# A nanobody against a helical face of RelE

The site on RelE, a bacterial addiction module toxin, posed a problem of mixed chemistry. Its helices presented greasy side chains (isoleucine, leucine and two tryptophans) among acidic ones, so a binder had to cover the former without stranding the latter. All structures and outcomes here came from computational prediction, not measurement.

Target sequence: MTCAAYRVDRRPEYRQDLNAIEAWIAQDNASAAIDMWLWIDGQVDHLADPNFPRRTSTRVNGAHELVAHENYIVYFDQNEDQCVVTVHAVVHVARITPPPFHR

Starting nanobody, numbered sequentially rather than by an antibody scheme: QVQLVESGGGSVQAGGSLRLSCAASGSSLSSYNYGWFRQAPGKEREGVAALNTFTGSTYYADSVKGRFTVSLDNAKNTVYLQMNSLKPEDTALYYCAAYEKPKGGNPGPPQPVYWGQGTQVTVSA

Backbone model:
């Protein structure tokens, strides 16, 4: 079954993460915080498009990653039967365990 | 190609309300995301609110959360900022700005591509 489009369902945890990122940026640069909020959330909108690249996470088994910004990764999964993408989190790369390289 | 015109500013006493309008022309509202910004004399411009027009999701700065609300009216091609419980520290020139929707990939968050001219809000103690 091929999905014509995905419905993108943003979990409360993702929304909390995104708002926390914005609040953290706003402490130092109040105008740049909105730029980043809109950028990340706008990148997530692309997950509705089945032709938008999907990347399997090496960090979270069973999940996909979207590199929404060089400093921020969005974690999601997708249900091909229901054509739904579920967005779980967005995390700053400095808070992520690096992929296995020198472990 | 897109023009943004703010209106609705003015003088009001503390505790009052104002509704700012940002009328867009040259494109549909749904083609962009929007931010509201303000700048008081001698201060840096700050973001006040944001709207993702695909989802309707909104963001508010802590200083205005619970008092300001963003909405839109597609028929009038206009974004609104409802400002309630106004305080003297809300005095500023208020701008709306349009962002291109991200195309996916890089290079990172763009700055707004269109700005309005601003509308003055003055709140008296």
């Amino acid at each position: 079954m091929t999905c014509a489009a995905y419905r993108v369902d943003r979990r409360p945890e993702y929304r909390q993460d995104l708002n926390a990122i914005e609040a953290w940026i706003a402490q130092d640069n109040a105008s740049a915080a909105i730029d980043m909020w809109l950028w990340i959330d706008g990148q997530v909108d692309h997950l509705a498009d089945p032709n938008f690249p999907r990347r399997t996470s090496t960090r979270v088994n069973g999940a996909h990653e979207l590199v929404a910004h060089e400093n921020y990764i969005v974690y999601f999964d997708q249900n091909e039967d229901q054509c739904v993408v579920t967005v779980h989190a967005v995390v700053h790369v400095a808070r992520i365990t690096p992929p296995p390289f020198h472990r | 190609q897109v023009q943004l015109v703010e209106s609705g500013g003015g003088s009001v006493q503390a505790g009052g309300s104002l509704r700012l309008s940002c009328a867009a022309s040259g494109s549909s509202l749904s083609s962009y995301n929007y931010g509201w910004f303000r700048q008081a004399p001698g201060k840096e411009r700050e973001g006040v609110a944001a709207l993702n027009t695909f989802t309707g999701s909104t963001y508010y700065a802590d200083s205005v959360k619970g008092r300001f609300t963003v909405s839109l009216d597609n028929a009038k091609n206009t974004v609104y900022l409802q400002m309630n419980s106004l305080k003297p520290e809300d005095t500023a020139l208020y701008y709306c700005a349009a962002y291109e929707k991200p195309k996916g990939g890089n290079p990172g968050p763009p700055q707004p591509v269109y700005w309005g001219q601003g509308t003055q809000v003055t709140v008296s103690a």

Each candidate mutated the template, meaning the best design so far. Mutated residues always belonged to the binder, and the residues they touched to the target.

## 1. Positions 102 and 103

The first candidate had threonine in place of Pro102 and tryptophan in place of Lys103, both in CDR3. Pro102 had rested against target Trp39, Gly42 and Gln43 and made a backbone hydrogen bond to His46, which Lys103 only grazed. Owing to these mutations, the predicted complex weakened greatly. No reliable pose emerged, and neither mutation could be singled out.

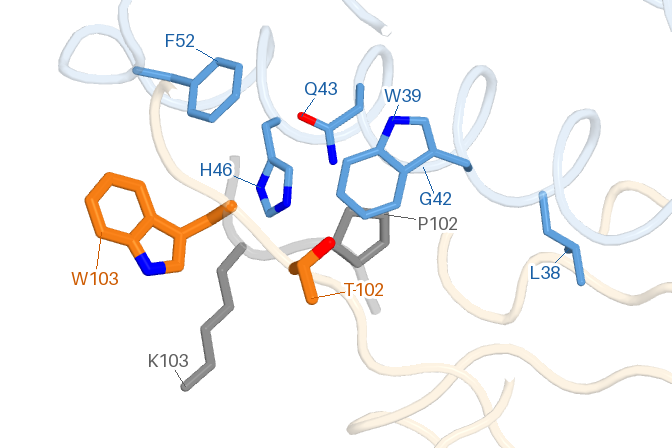
Thr102 and Trp103 near target Trp39, Gln43 and His46, with old side chains gray, new ones orange and target residues blue. Throughout, dashed lines are the polar contacts of just the one model drawn; the text goes by what most predictions agree on, which may be fewer bonds.

## 2. Positions 57, 102 and 111

Next came proline in place of Ser57, arginine in place of Pro102 and threonine in place of Gln111. Ser57, in CDR2, had hydrogen-bonded to target Arg15, Pro102 had covered Gly42, and Gln111 had brushed Asp35. The takeaway was that predicted binding deteriorated sharply. The pose was uncertain, perhaps because two established contacts were disturbed together.

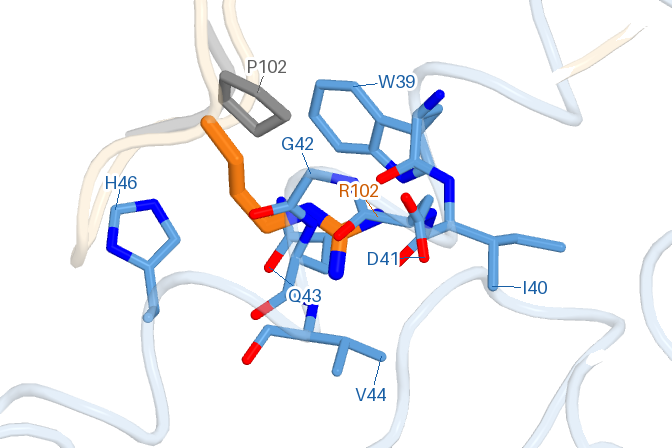
Arg102 overlaid on the earlier pose, near target Trp39, Gly42 and Gln43.

## 3. Position 55

This candidate put isoleucine in place of Thr55, a CDR2 residue that had skimmed target Arg10, Asp41 and Asp45. It was a stronger predicted binder and became the template. Ile55 lay against Arg10, probably using the nonpolar stretch of the arginine side chain.

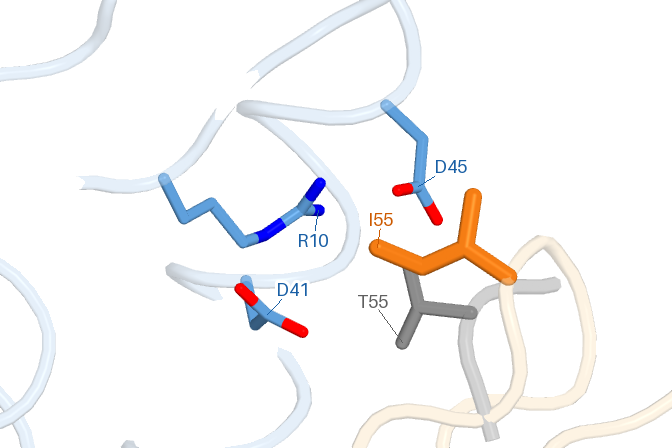
Isoleucine in place of Thr55, beside target Arg10, Asp41 and Asp45.

## 4. Position 103

Proline went in place of Lys103, whose backbone had hydrogen-bonded to target Gln43. The variant was likely to bind about as well as the template and was not kept. Pro103 preserved the bond and reached Trp39, suggesting that the lysine side chain was dispensable.

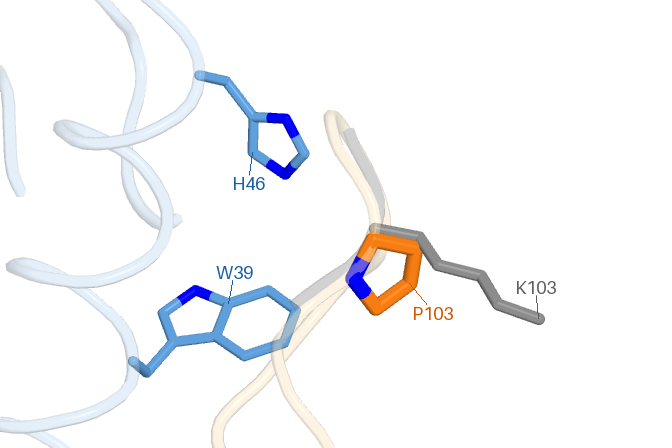
Proline in place of Lys103, near target Trp39 and His46.

## 5. Positions 59, 99 and 112

The mutations were tryptophan in place of Tyr59, leucine in place of Tyr99 and serine in place of Pro112. Tyr59 had hydrogen-bonded to target Glu22 and contacted Asn19, Ile34 and Trp37. Tyr99 had bonded to Asp35 and leaned on Leu38, while Pro112 grazed Asp35. The set seemed to hurt predicted binding badly. No dependable pose remained, possibly because two hydroxyls serving target acids were gone.

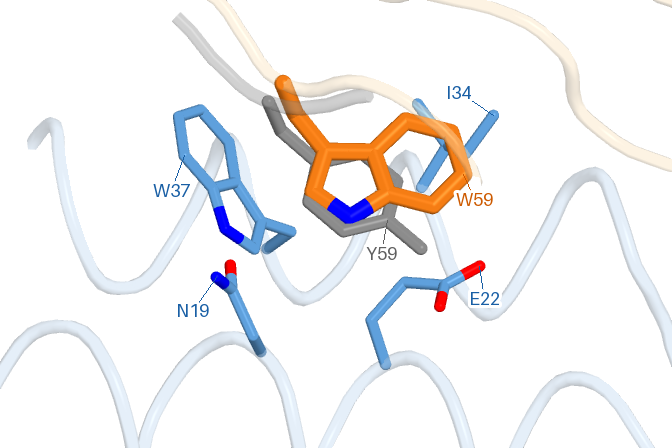
Tryptophan in place of Tyr59, near target Asn19, Glu22, Ile34 and Trp37.

## 6. Positions 52 and 108

This candidate carried lysine in place of Asn52 and proline in place of Gly108. Asn52, in CDR2, had hydrogen-bonded to target Asp41 and Asp45, whereas Gly108, in CDR3, lightly touched Trp39 and His69. With these mutations, the modelled complex became far weaker. Its pose was unresolved. Despite its complementary charge, lysine may have been too long, or proline may have distorted CDR3.

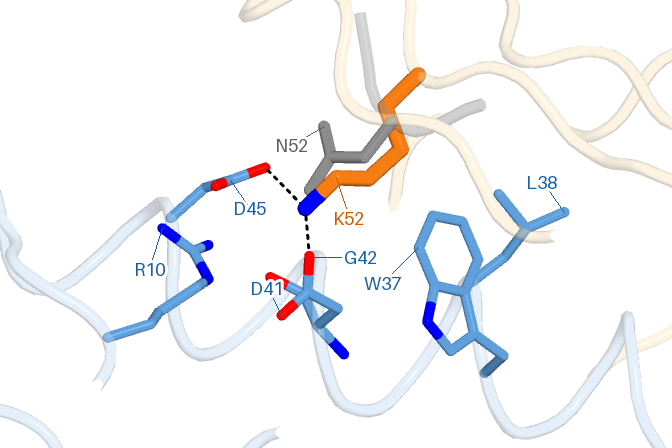
Lysine in place of Asn52, near target Asp41 and Asp45.

## 7. Positions 34 and 57

Lysine went in place of both Tyr34 and Ser57. Tyr34, in CDR1, had grazed target Leu38, and Ser57 had sat loosely by Arg10, Arg15, Trp37 and Asp41. The upshot was a steep fall in predicted binding. No trustworthy pose appeared. Lys57 may have been repelled by the arginines, though Lys34 was equally suspect.

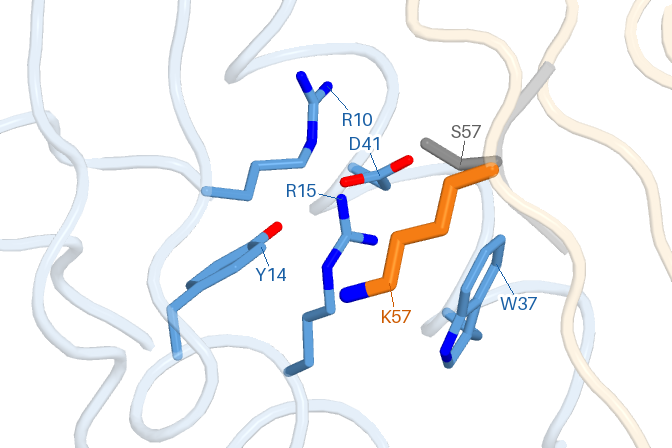
Lys57 overlaid on the earlier pose, near target Arg10, Arg15 and Asp41.

## 8. Position 106

Here arginine stood in place of Asn106, a CDR3 residue without a consistent target contact. As a variant of the template, it was a weaker predicted binder and was dropped. Arg106 did settle against target Trp39, so the contacts did not explain the loss.

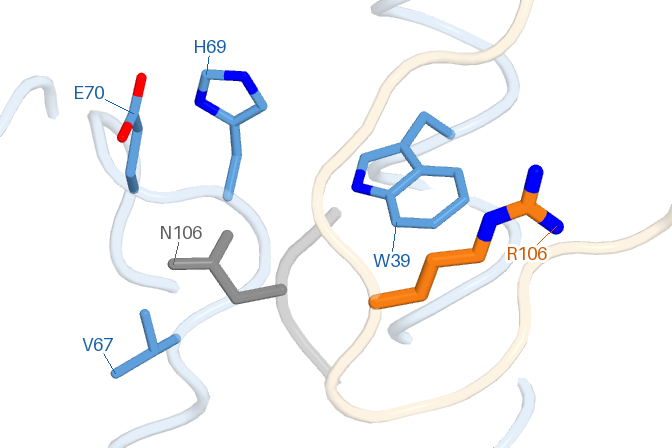
Arginine in place of Asn106, near target Trp39, His69 and Glu70.

## 9. Positions 59, 103 and 110

This candidate combined lysine in place of Tyr59, tyrosine in place of Lys103 and phenylalanine in place of Pro110. The old residues had, respectively, spanned target Glu22, Ile34 and Trp37, bonded to Gln43 and lain on Trp39. The variant was expected to bind less avidly than the template. Lys59 formed a salt bridge with Glu22 but left Ile34, Tyr103 lost the Gln43 bond, and Phe110 stayed on Trp39. Binder Pro109 also came away from Asp35, Met36 and Trp39, so a loosened CDR3 may have outweighed the new charge pair.

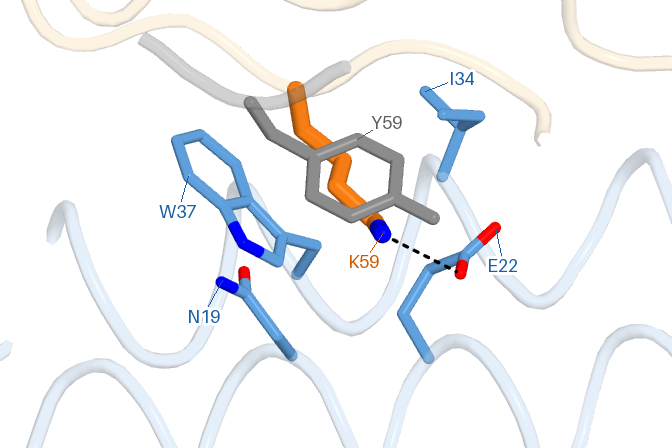
Lysine in place of Tyr59, near target Asn19, Glu22 and Trp37.

## 10. Position 102

The sole mutation was tyrosine in place of Pro102, which had nestled among target Trp39, Gly42 and Gln43. It seemed to hurt binding severely in the prediction, which yielded no convincing pose. A compact, rigid ring probably fitted over the glycine better than a long side chain could.

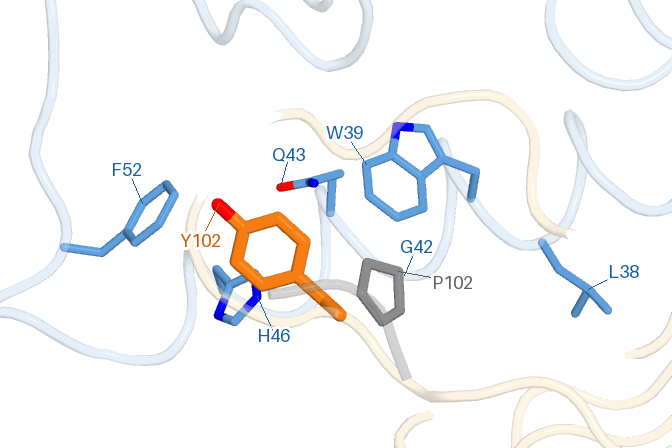
Tyr102 overlaid on the earlier pose, near target Trp39, Gly42 and Gln43.

## 11. Position 104

Proline went in place of Gly104, which had made slight contact with target Gln43, His46 and Phe52. The predicted complex stayed about as strong as before, and the template stood. Pro104 pressed against His46 and Phe52, and binder Ser57 gained a hydrogen bond to Asp41, without evident benefit.

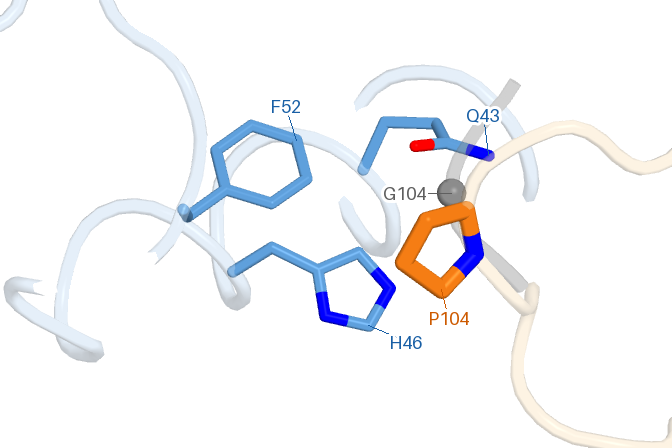
Proline in place of Gly104, near target Gln43, His46 and Phe52.

## 12. Positions 55, 107 and 108

This candidate had serine in place of Ile55, threonine in place of Pro107 and glutamate in place of Gly108. Ile55 had rested on target Arg10, and the other two had brushed Trp39 and His69. The takeaway was that predicted binding improved, and all three entered the template. Thr107 packed against Trp39, Glu108 grazed it, and Ser55 largely released Arg10. Binder Asn52 gained a hydrogen bond to the Asp41 backbone. Gains elsewhere may have offset the lost isoleucine, but no mutation was isolated.

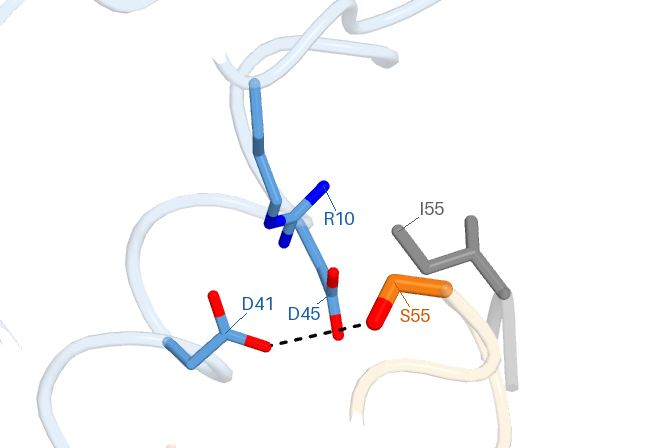
Serine in place of Ile55, near target Arg10, Asp41 and Asp45.

## 13. Position 103

Proline in place of Lys103 was tried on the new template, where the lysine's backbone still bonded to target Gln43. It was an equally effective binder by prediction and was not adopted. Pro103 again held that bond and met Trp39. Binder Phe37 and Tyr99 also reached Ile34, yet the extra contacts brought no clear gain.

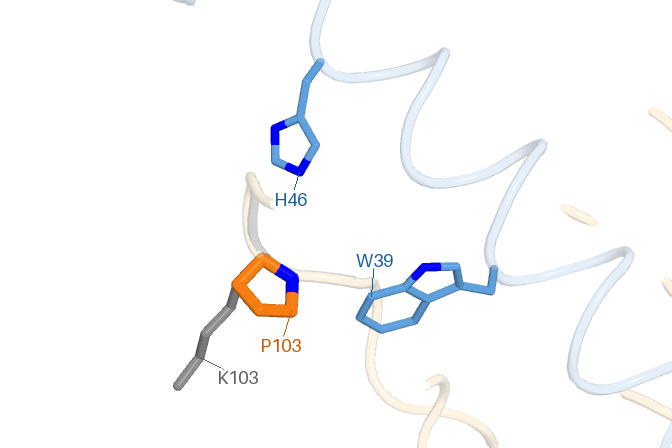
Proline in place of Lys103, beside target Trp39 and His46.

## 14. Position 59

Glutamate went in place of Tyr59, which had hydrogen-bonded to target Glu22 and covered Ile34 and Trp37. The variant was likely to bind far less avidly than the template. It found no credible pose, plausibly because the new carboxylate repelled Glu22.

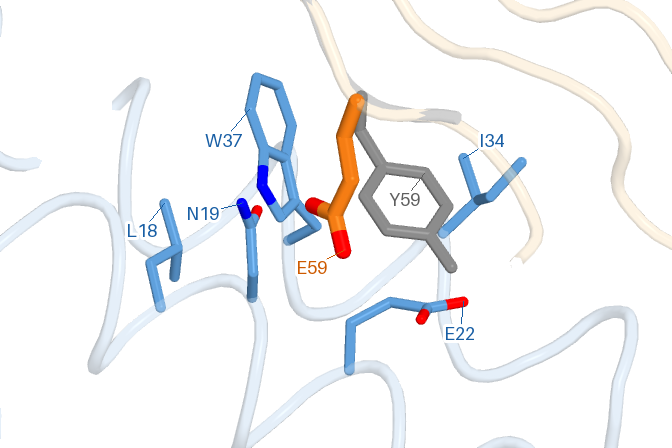
Glu59 overlaid on the earlier pose, near target Asn19, Glu22 and Trp37.

## 15. Positions 58 and 105

The mutations were serine in place of Thr58, which had skimmed target Trp37, and leucine in place of Gly105, whose backbone had bonded to Gln43. The pair seemed very harmful to predicted binding. The pose was indeterminate. The loop may have needed glycine's flexibility, although Ser58 was not tested separately.

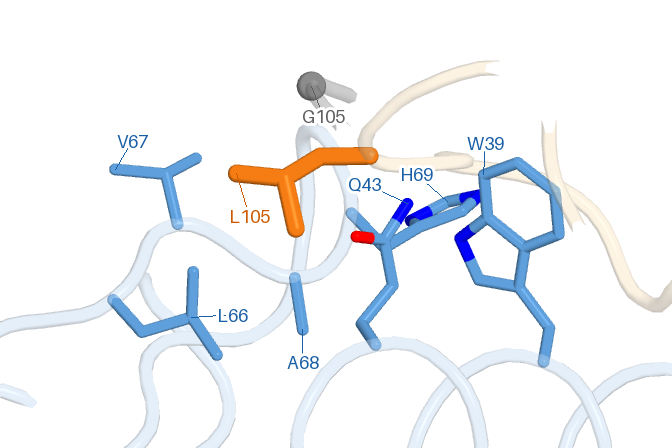
Leu105 overlaid on the earlier pose, near target Trp39, Gln43 and His69.

## 16. Position 34

This candidate put arginine in place of Tyr34, which had only brushed target Leu38. Owing to this mutation, the modelled complex weakened greatly. Arg34 made no lasting contact and the nanobody shifted, pulling its Phe37 off target Ser31 and its Ala50 off Trp37 and Leu38. The tyrosine may have supported the binder's own loops.

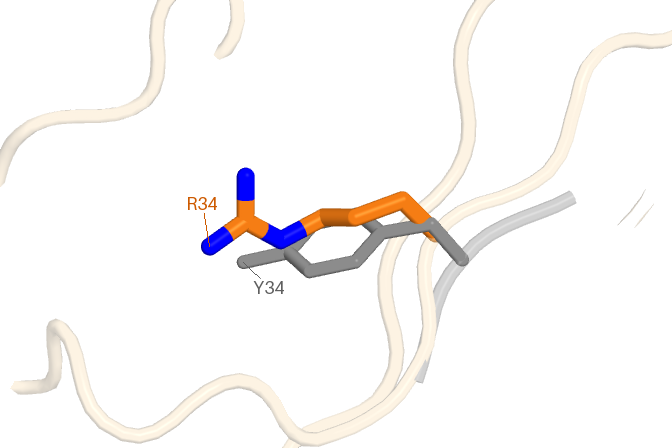
Arginine in place of Tyr34, with the old binder laid onto the new pose and no target residue close enough to draw.

## 17. Positions 59 and 104

Asparagine went in place of Tyr59, and proline in place of Gly104. Tyr59 had engaged target Glu22, Ile34 and Trp37, while the Gly104 backbone had bonded to His46. The upshot was better predicted binding, and the candidate became the template. Asn59 hydrogen-bonded to Asn19 and stayed against Trp37, and Pro104 lay on His46 and Phe52. Binder Gly105 lost its bond to Gln43, and Asn52 its bond to the Asp41 backbone. Pro104 alone had been neutral on an earlier template, which pointed to Asn59 or the combination.

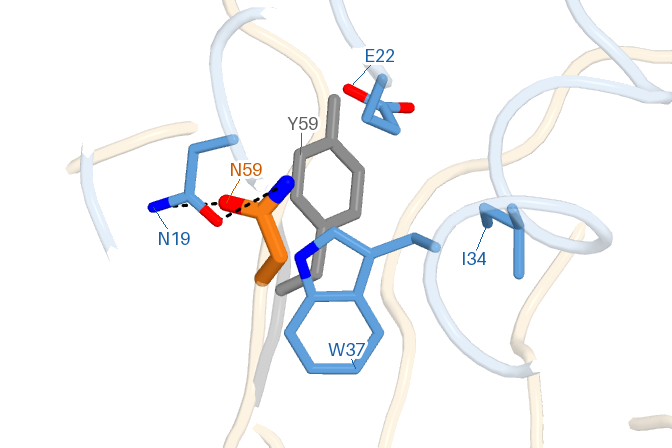
Asparagine in place of Tyr59, near target Asn19, Glu22 and Trp37.

## 18. Positions 34, 54 and 102

This candidate had valine in place of Tyr34, isoleucine in place of Phe54 and lysine in place of Pro102. Tyr34 had grazed target Leu38, Phe54 had covered Asp45 and Ala48, and Pro102 had sat over Gly42. It was a weaker predicted binder than the template. Val34 still grazed Leu38, but Ile54 lost Ala48, Lys102 merely brushed His46, and binder Lys103 lost its Gln43 bond. Thinner packing was the likely cause.

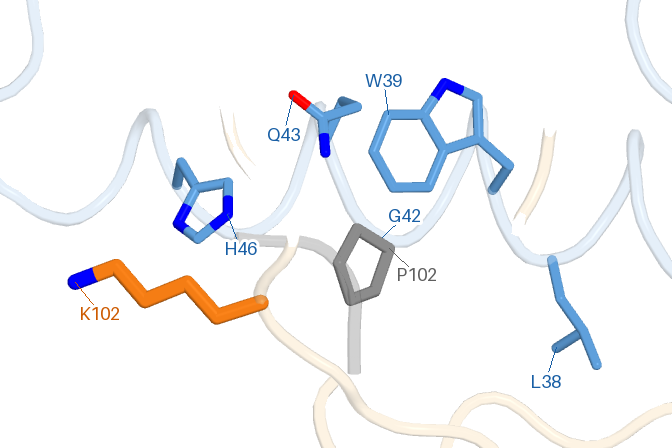
Lysine in place of Pro102, near target Trp39, Gly42 and His46.

## 19. Positions 59 and 106

The mutations were tyrosine in place of Asn59, which had bonded to target Asn19, and arginine in place of Asn106, which now lay against Trp39. The variant was expected to bind much less avidly than the template. No firm pose resulted. Both mutations ran against earlier results, so either could have contributed.

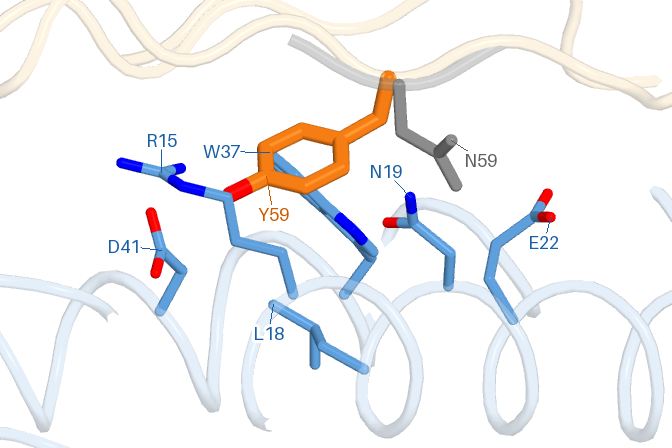
Tyr59 overlaid on the earlier pose, near target Asn19, Glu22 and Trp37.

## What the predictions favored

Candidate 17 was the best design, with a confidently modelled interface and far better predicted binding than the start. It carried Ser55, Asn59, Pro104, Thr107 and Glu108.

Final sequence: QVQLVESGGGSVQAGGSLRLSCAASGSSLSSYNYGWFRQAPGKEREGVAALNTFSGSTNYADSVKGRFTVSLDNAKNTVYLQMNSLKPEDTALYYCAAYEKPKPGNTEPPQPVYWGQGTQVTVSA

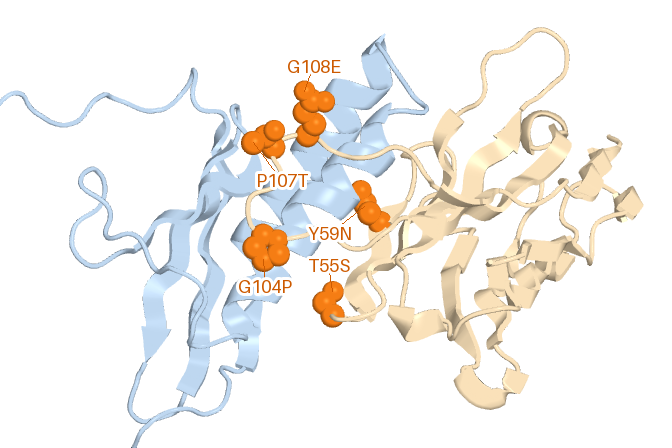
The final complex, with the target pale blue, the binder pale orange and side chains that differ from the start as orange spheres.

The predictions favored compact side chains on the target's hydrophobic patches. Binder Ala50 covered Ile34, Trp37 and Leu38, prolines at 102, 109 and 110 surrounded Trp39, and Pro104 met His46 and Phe52. Aromatic Phe37, Phe54 and Tyr99 added packing, with Tyr99 also bonding to Asp35. Small neutral polar residues served the polar rim: Asn52 for Asp41 and Asp45, Ser55 for Asp41, Ser57 for Arg15 and Asn59 for Asn19.

Single mutations argued against tyrosine at binder position 102, glutamate at 59 and arginine at 34 or 106. Every candidate that replaced Pro102 or Tyr34 fared worse, as did every one that introduced lysine or arginine, though most carried other mutations too. Despite the target's acids, the predictions favored close fit and neutral hydrogen bonding over added positive charge.